Side-chain variants of a nanobody against a Lachnoanaerobaculum DUF1492 protein

The target was a DUF1492 domain-containing protein from Lachnoanaerobaculum.

Target sequence: MTAKEYLRQLKTLDCLIKAKELEKERLISLAEKVSVSLSEKVQGGSGGGAENAIVDSVDLEKEITADIKKLVELLEEARGFINKLDNERYKAVLSMRYISDMTFETIADTMHYSLGTIHNLHARGLKEFDKVFSEKK

Starting nanobody, numbered sequentially along the chain: EVQLVESGGGLVQPGRSLTLSCAASGFISGNPIMGWYRQAPGKQRELVAAISSGGTNYADSVKGRFTISRDNAKNSIYLQMNSLRPEDTALYYCARLYYRSGYWVAFYWGQGTQVTVSS

The two are predicted to dock like this:
């Protein structure tokens, strides 16, 4: 696994968790709408649509919690590798980008550099990260 | 692996105070977010207080009465509970937390310590 692929896992897992969070909210909303419709039309037995959505949302919440634990562990590991770099500017750029999930534009504003300078520091920082990451494998 | 052990629970009269302690072991990183949850009989577990490097957060029902604190040298957090009420009766859990997009996720738990407030 390359250093770039390793660091990309942070964003990929974060996006997956976000997608599951959105799915959970939709399932909860569906269960509420089905429950209202059933109470208006049929008293007693329900068709199971609201029940299925509630069960699915509970299972999905468990998946989200497990994925968040993986994300936290991966963030801690990645921070450890970044902290082994010698150059403080590489540390700052990589930490802001991958640990804090900042855009390059926000990093540039924060560090008072041009966007072009941030892209250069990022590329050079990744090259140094790859050396540290490959040596520790 | 993180292990969390609560202590300090007991039976107290309304209006009195208790201090809960949570000793953590197996910490891998420096300043994890930690907190206290409680579960009253027949109710769902609820967040009571959280502490991070950026500050503290409290449930509305305990603001002004409960204080969370941390001793990093002892890897411990504490919950000072003042002006206790019968509705504070619950099993209190220490937890490792993560804050995400407007909600708290607890993913390591202690065994709990019982607090009973009764005259």
């Amino acid at each position: 696994m390359t250093a770039k692929e390793y660091l990309r896992q942070l964003k990929t897992l974060d996006c997956l968790i976000k997608a599951k969070e959105l799915e959970k909210e939709r399932l909860i909303s569906l269960a509420e709408k089905v429950s209202v419709s059933l109470s208006e039309k049929v008293q007693g037995g329900s068709g199971g649509g609201a029940e299925n959505a509630i069960v699915d949302s509970v299972d999905l919440e468990k998946e989200i919690t497990a994925d968040i634990k993986k994300l936290v562990e991966l963030l801690e590991e990645a921070r450890g590798f970044i902290n082994k770099l010698d150059n403080e500017r590489y540390k700052a750029v990589l930490s802001m980008r991958y640990i804090s999930d900042m855009t390059f534009e926000t990093i540039a504003d924060t560090m008072h550099y041009s966007l072009g300078t941030i892209h250069n520091l990022h590329a050079r920082g990744l090259k140094e990260f790859d050396k540290v990451f490959s040596e520790k494998k | 692996e993180v292990q969390l052990v609560e202590s300090g629970g007991g039976l107290v009269q309304p209006g009195r105070s208790l201090t809960l302690s949570c000793a953590a072991s197996g910490f891998i990183s420096g300043n994890p977010i930690m907190g206290w949850y409680r579960q009253a009989p027949g109710k769902q577990r609820e967040l009571v207080a959280a502490i991070s490097s950026g500050g503290t957060n409290y449930a509305d029902s305990v603001k002004g009465r409960f204080t969370i604190s941390r001793d990093n040298a002892k890897n411990s957090i504490y919950l000072q509970m003042n002006s206790l009420r019968p509705e504070d009766t619950a099993l209190y859990y220490c937890a490792r937390l993560y804050y995400r997009s407007g909600y708290w996720v607890a993913f390591y738990w202690g065994q709990g310590t019982q607090v009973t407030v009764s005259s």

All structures and effects on binding were predicted computationally, and none was measured.

1. The CDR3 swaps p.Arg96His and p.Tyr98Phe, when placed in the starting design, unfavorably shifted predicted binding. Binder Arg96 had formed a salt bridge with target Glu76, while binder Tyr98 lay against target Ile68 and Val72. The variant could not be placed reliably on the target. Histidine is mostly neutral, so a lost charge pair was one possible cause. The starting design remained the baseline.

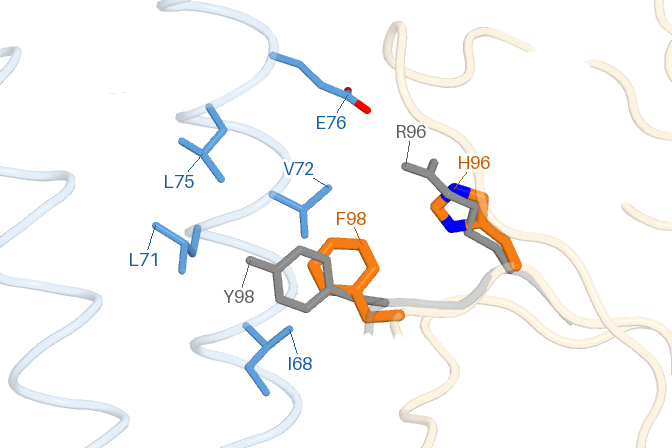
Swaps p.Arg96His and p.Tyr98Phe, overlaid on the earlier pose near target Ile68, Val72 and Glu76, with old side chains gray, new ones orange and target residues blue. Here and below, any dashes link polar atoms that lie close in one sampled model; some don't hold up in repeat predictions, and the text doesn't count them.

2. Under p.Tyr98His, p.Arg100Tyr and p.Trp104Pro, predicted affinity moved downward. Binder Arg100 had paired with target Asp14 and Glu21, whereas binder Trp104 had no consistent partner. No dependable binding mode emerged. A more polar ring at position 98 or a proline constraining the loop could have contributed, and the swaps were dropped.

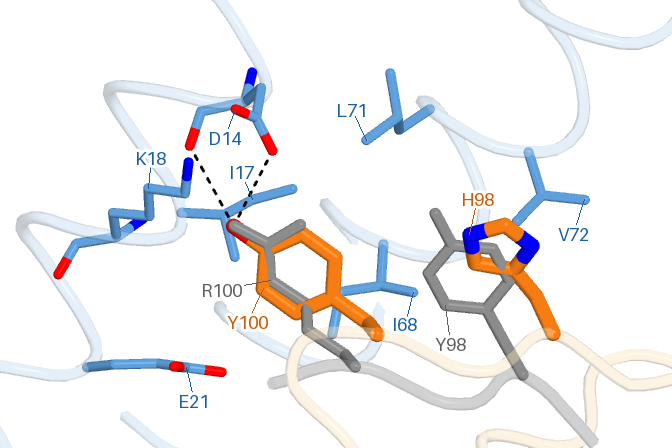
Swaps p.Arg100Tyr and p.Tyr98His with target Asp14, Glu21, Ile68 and Val72.

3. The complex bearing p.Arg100Tyr and p.Tyr103Arg was predicted to be much tighter than the baseline complex. Binder Tyr100 gave up arginine's salt bridges but hydrogen-bonded to the side chain and backbone of target Asp14 and rested against target Ile17, Ile68 and Leu71. At binder position 103, a hydrogen bond to target Glu21 gave way to salt bridges with target Glu21 and Glu61, despite the nearby positive charge of target Lys24. Arginine plausibly suited this acidic pair, although neither swap was tested alone. Both entered the baseline.

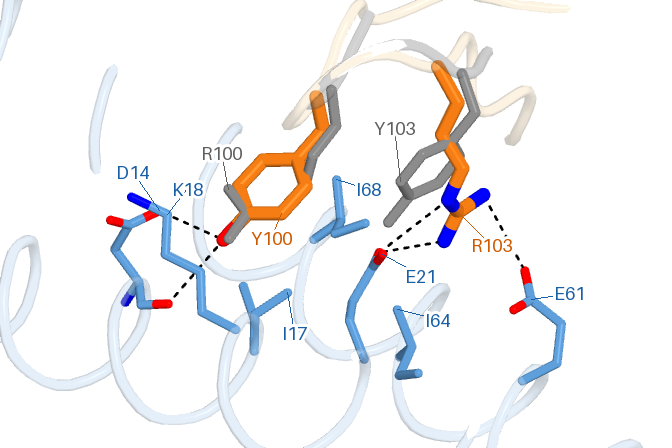
Swaps p.Arg100Tyr and p.Tyr103Arg with target Asp14, Ile17, Glu21 and Glu61.

4. Introducing p.Arg96Asn, p.Tyr100Met and p.Ala106Thr caused a large unfavorable shift in modelled binding. Asparagine lacked the charge that had paired with target Glu76, and methionine had no hydroxyl to offer target Asp14. Binder Ala106 had only grazed target Thr65. The variant's position was uncertain, so any lost contacts could only be inferred. The baseline was kept.

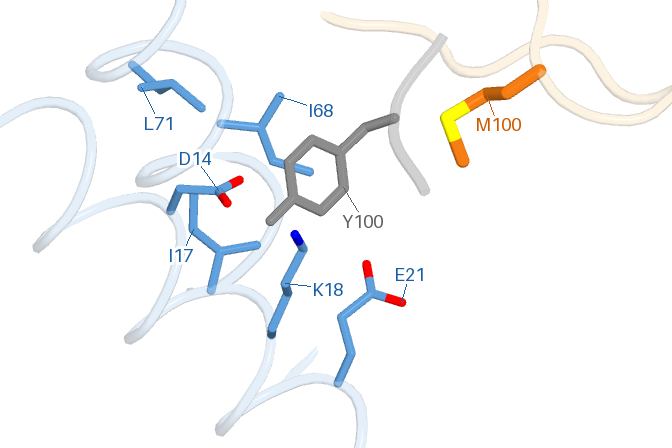
Swap p.Tyr100Met, overlaid on the earlier pose near target Asp14, Ile17 and Ile68.

5. With p.Arg96Tyr and p.Arg103Asn, computed affinity fell. The nanobody adopted a different pose, in which neither new residue held a lasting contact. The two arginines had formed salt bridges with target Glu76, Glu21 and Glu61, which suggested that these charge pairs helped orient the loop. Neither swap was retained.

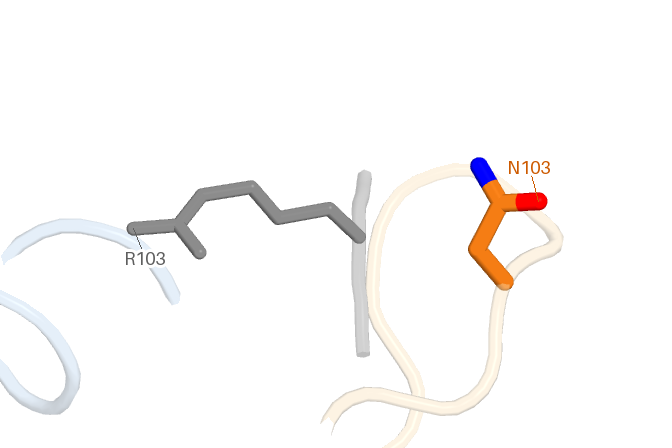
Swap p.Arg103Asn, with the earlier binder overlaid on the new pose and no target residues drawn.

6. The binder carrying p.Ile28Thr, p.Leu97Val and p.Tyr100Asn was expected to form a tighter complex than the baseline. Binder Asn100 hydrogen-bonded to target Glu21 instead of Asp14 and stayed against target Ile68. Binder Thr28, in CDR1, brushed target Glu76, while position 97 had no stable contact before or after. Elsewhere, binder Tyr98 gained packing against target Leu71, and binder Phe107 against target Ile68. The smaller residue at position 100 may have let these rings settle closer, though its effect was not isolated. All three swaps were carried forward.

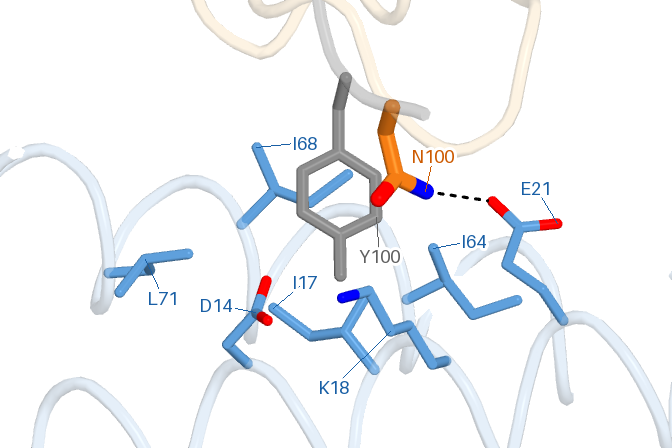
Swap p.Tyr100Asn with target Asp14, Glu21, Ile68 and Leu71.

7. Placed in this baseline, p.Arg96Tyr and p.Tyr108Lys shifted predicted binding sharply for the worse. Binder Tyr108 had leaned on target Lys69 and hydrogen-bonded to target Glu73. The variant gave no trustworthy structure of the complex. Lysine may have been repelled by target Lys69, and tyrosine could not replace the salt bridge to target Glu76. Both swaps were discarded.

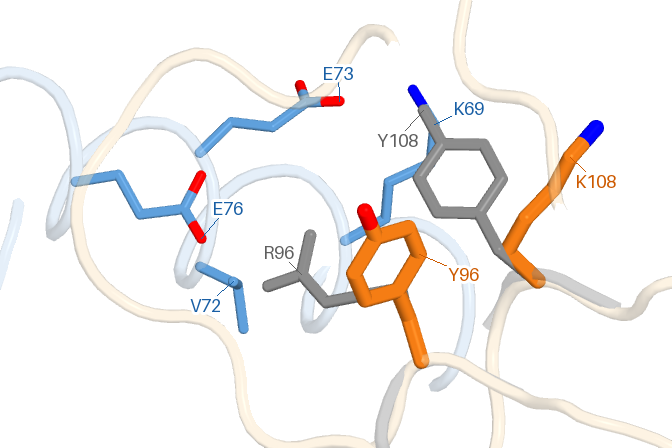
Swaps p.Tyr108Lys and p.Arg96Tyr, overlaid on the earlier pose near target Lys69, Glu73 and Glu76.

8. Under p.Asn100Met, p.Arg103Gln and p.Ala106Ile, modelled affinity dropped steeply. Binder Asn100 and Arg103 had both engaged target Glu21, with the arginine also reaching target Glu61. The new contacts could not be resolved. Loss of a hydrogen-bond donor and a positive charge was a plausible cause, as was added bulk beside target Thr65. The baseline stood.

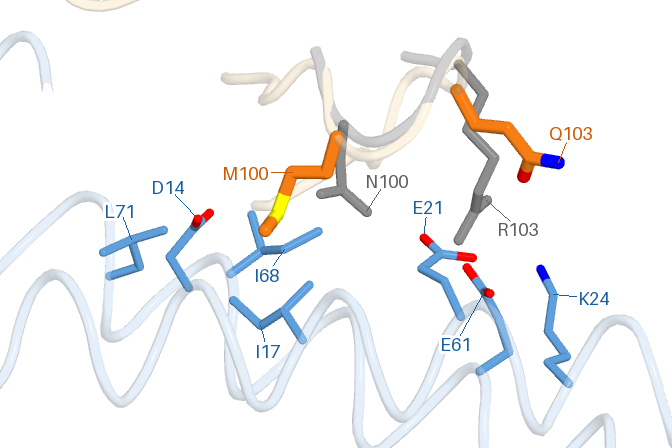
Swaps p.Asn100Met and p.Arg103Gln, overlaid on the earlier pose near target Glu21, Glu61 and Ile68.

9. The complex with p.Asn100Tyr and p.Val105Ile was predicted to be far looser than with the baseline. Binder Tyr100 recovered its hydrogen bonds to target Asp14, and binder Ile105 touched target Ile68 as valine had. However, binder Tyr98 lost its packing against target Ile68 and Leu71. Tyr100 had been accommodated in trial 3, so the two larger side chains together may have crowded Tyr98 away. Neither was kept.

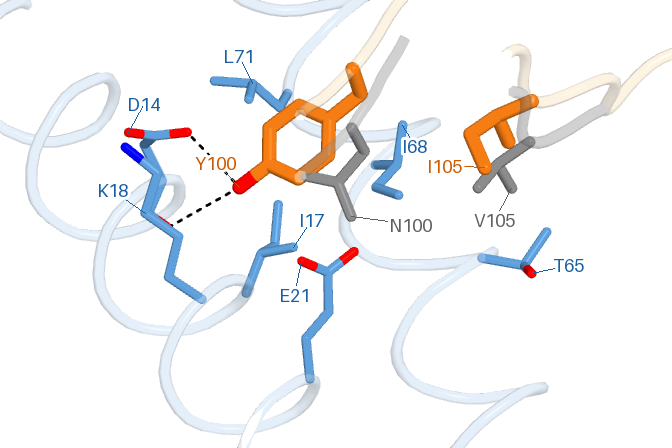
Swaps p.Asn100Tyr and p.Val105Ile with target Asp14, Ile17, Ile68 and Leu71.

10. Adding p.Pro32Ala and p.Tyr98Leu had a strongly unfavorable effect on computed binding. Binder Tyr98 had covered target Ile68, Leu71 and Val72, while binder Pro32 only skimmed target Glu76. No convincing arrangement was found for the variant. Leucine may have been too short to span this hydrophobic patch, or removing proline may have loosened CDR1. The baseline was unchanged.

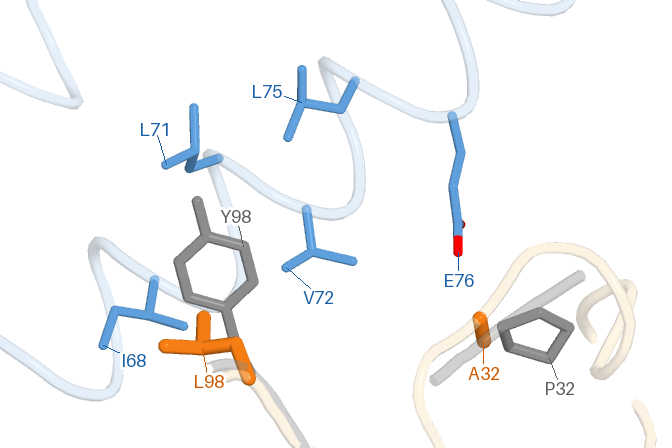
Swaps p.Tyr98Leu and p.Pro32Ala, overlaid on the earlier pose near target Ile68, Leu71, Val72 and Glu76.

11. With p.Ser29Asp, p.Tyr98Leu and p.Val105Ile, expected affinity declined greatly. Binder Ser29 had sat against target Glu76, so aspartate there risked charge repulsion. The other swaps altered two side chains that shared target Ile68. The complex was too uncertain to distinguish these explanations, and the variant was set aside.

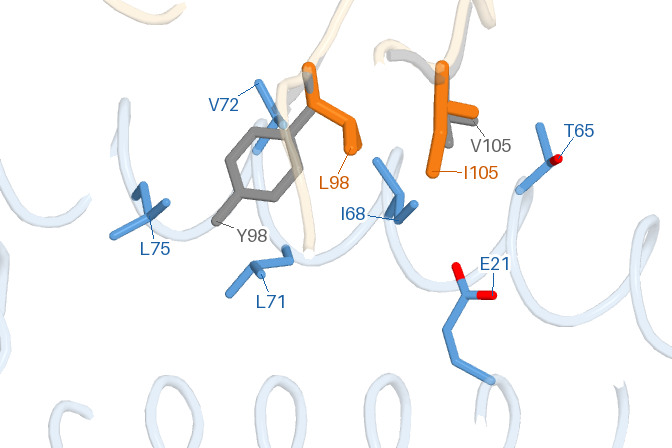
Swaps p.Tyr98Leu and p.Val105Ile, overlaid on the earlier pose near target Thr65, Ile68 and Val72.

12. The complex bearing p.Ile33Gln and p.Ser101His was modelled as tighter than the baseline complex. Binder Ser101 had made only glancing contact with target Lys18 and Glu21. Histidine hydrogen-bonded to the side chain and backbone of target Asp14 and lay against target Ile17 and Lys18, as suits a ring that is both flat and polar. Binder position 33 had no steady partner in either form, making His101 the likelier contributor, although the swaps were not separated. Both joined the baseline.

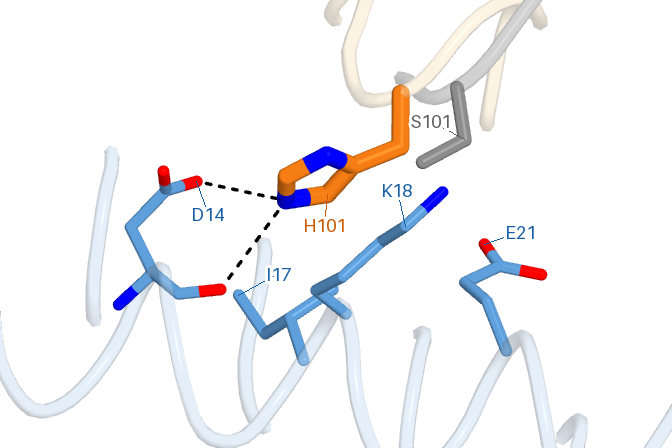
Swap p.Ser101His with target Asp14, Ile17, Lys18 and Glu21.

13. The swaps p.Tyr98Met and p.Phe107Val shifted predicted binding unfavorably. Binder Met98 kept target Ile68 and Val72 while trading Leu75 for Leu71, and binder Val107 retained target Ile68, Lys69 and Val72. Binder His101 lost its hydrogen bond to the side chain of target Asp14, but binder Thr28, His101 and Tyr108 made new contacts with target Glu76, Glu21 and Glu73, respectively. These mixed changes did not clearly explain the result. The swaps were not adopted.

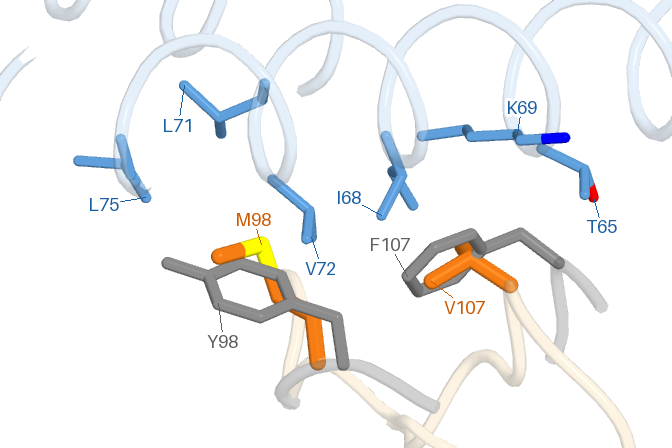
Swaps p.Tyr98Met and p.Phe107Val with target Ile68, Lys69, Leu71, Val72 and Leu75.

14. Under p.Ser29Lys, p.Arg96Tyr and p.Arg103Trp, computed affinity moved far downward. The arginines serving target Glu76, Glu21 and Glu61 were both removed, and no clear binding geometry remained. A lysine at binder position 29, which had adjoined target Glu76, apparently did not compensate. The baseline was retained.

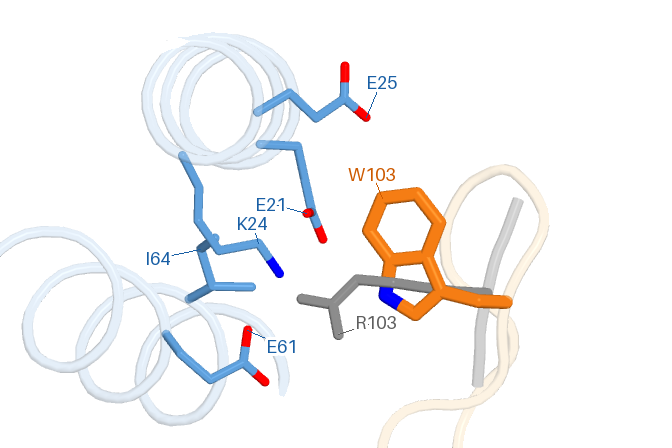
Swap p.Arg103Trp, overlaid on the earlier pose near target Glu21, Lys24 and Glu61.

15. The binder with p.Asn100Phe, p.Ala106Asp and p.Tyr108Ala was predicted to form a much looser complex. In this baseline, binder Asn100 hydrogen-bonded to target Asp14, which a phenyl ring could not do. Alanine removed the ring lying on target Lys69, and aspartate added a charge near target Thr65. Without a reliable structure, the cause stayed unassigned. The swaps were rejected.

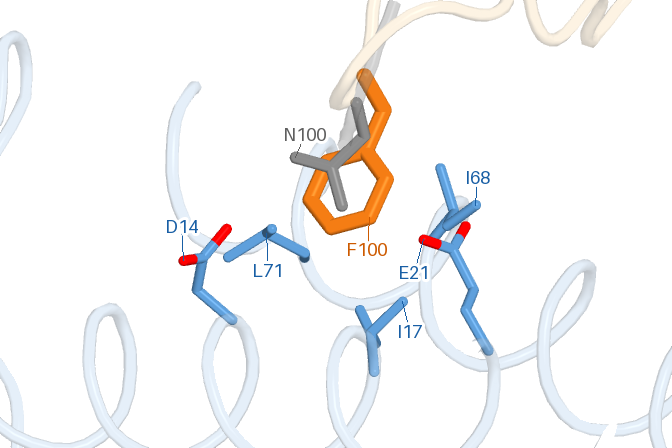
Swap p.Asn100Phe with target Asp14, Ile17, Glu21 and Ile68.

The best design overall came from trial 12 and ranked far above the start in predicted binding, with a confidently modelled interface. It carried p.Ile28Thr, p.Ile33Gln, p.Leu97Val, p.Arg100Asn, p.Ser101His and p.Tyr103Arg.

Final sequence: EVQLVESGGGLVQPGRSLTLSCAASGFTSGNPQMGWYRQAPGKQRELVAAISSGGTNYADSVKGRFTISRDNAKNSIYLQMNSLRPEDTALYYCARVYYNHGRWVAFYWGQGTQVTVSS

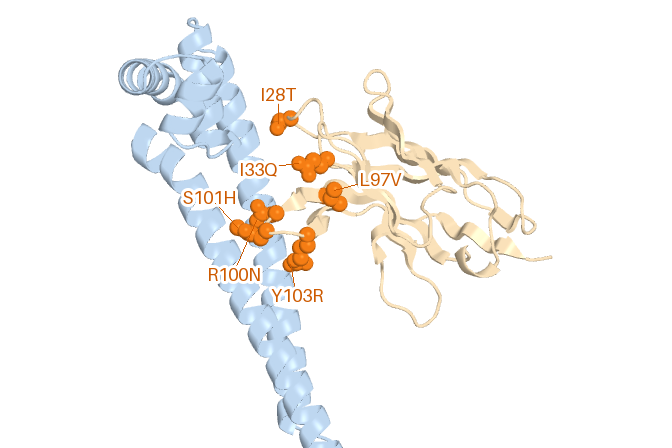
The whole final complex, with the target pale blue, the binder pale orange and side chains differing from the start as orange spheres.

The predictions favored a binder whose CDR3 covered a hydrophobic patch on the target's helices and paired with the surrounding acids. Because swaps were always combined, each positional preference was an inference. Arginine was favored at binder position 96, facing target Glu76 alongside the small, polar binder residues Thr28 and Ser29, and at position 103, facing target Glu21 and Glu61. The surface around target Ile68, Lys69 and Val72 was best served by aromatic rings at binder positions 98, 107 and 108, with a compact valine at 105. Near target Asp14, the preferred binder residues were hydrogen-bond donors, a small asparagine at 100 and a histidine at 101. The predictions disfavored combinations that removed Arg96 or Arg103, replaced those aromatic rings, enlarged Asn100 or Val105, put a charge at position 29, or added bulk at position 106.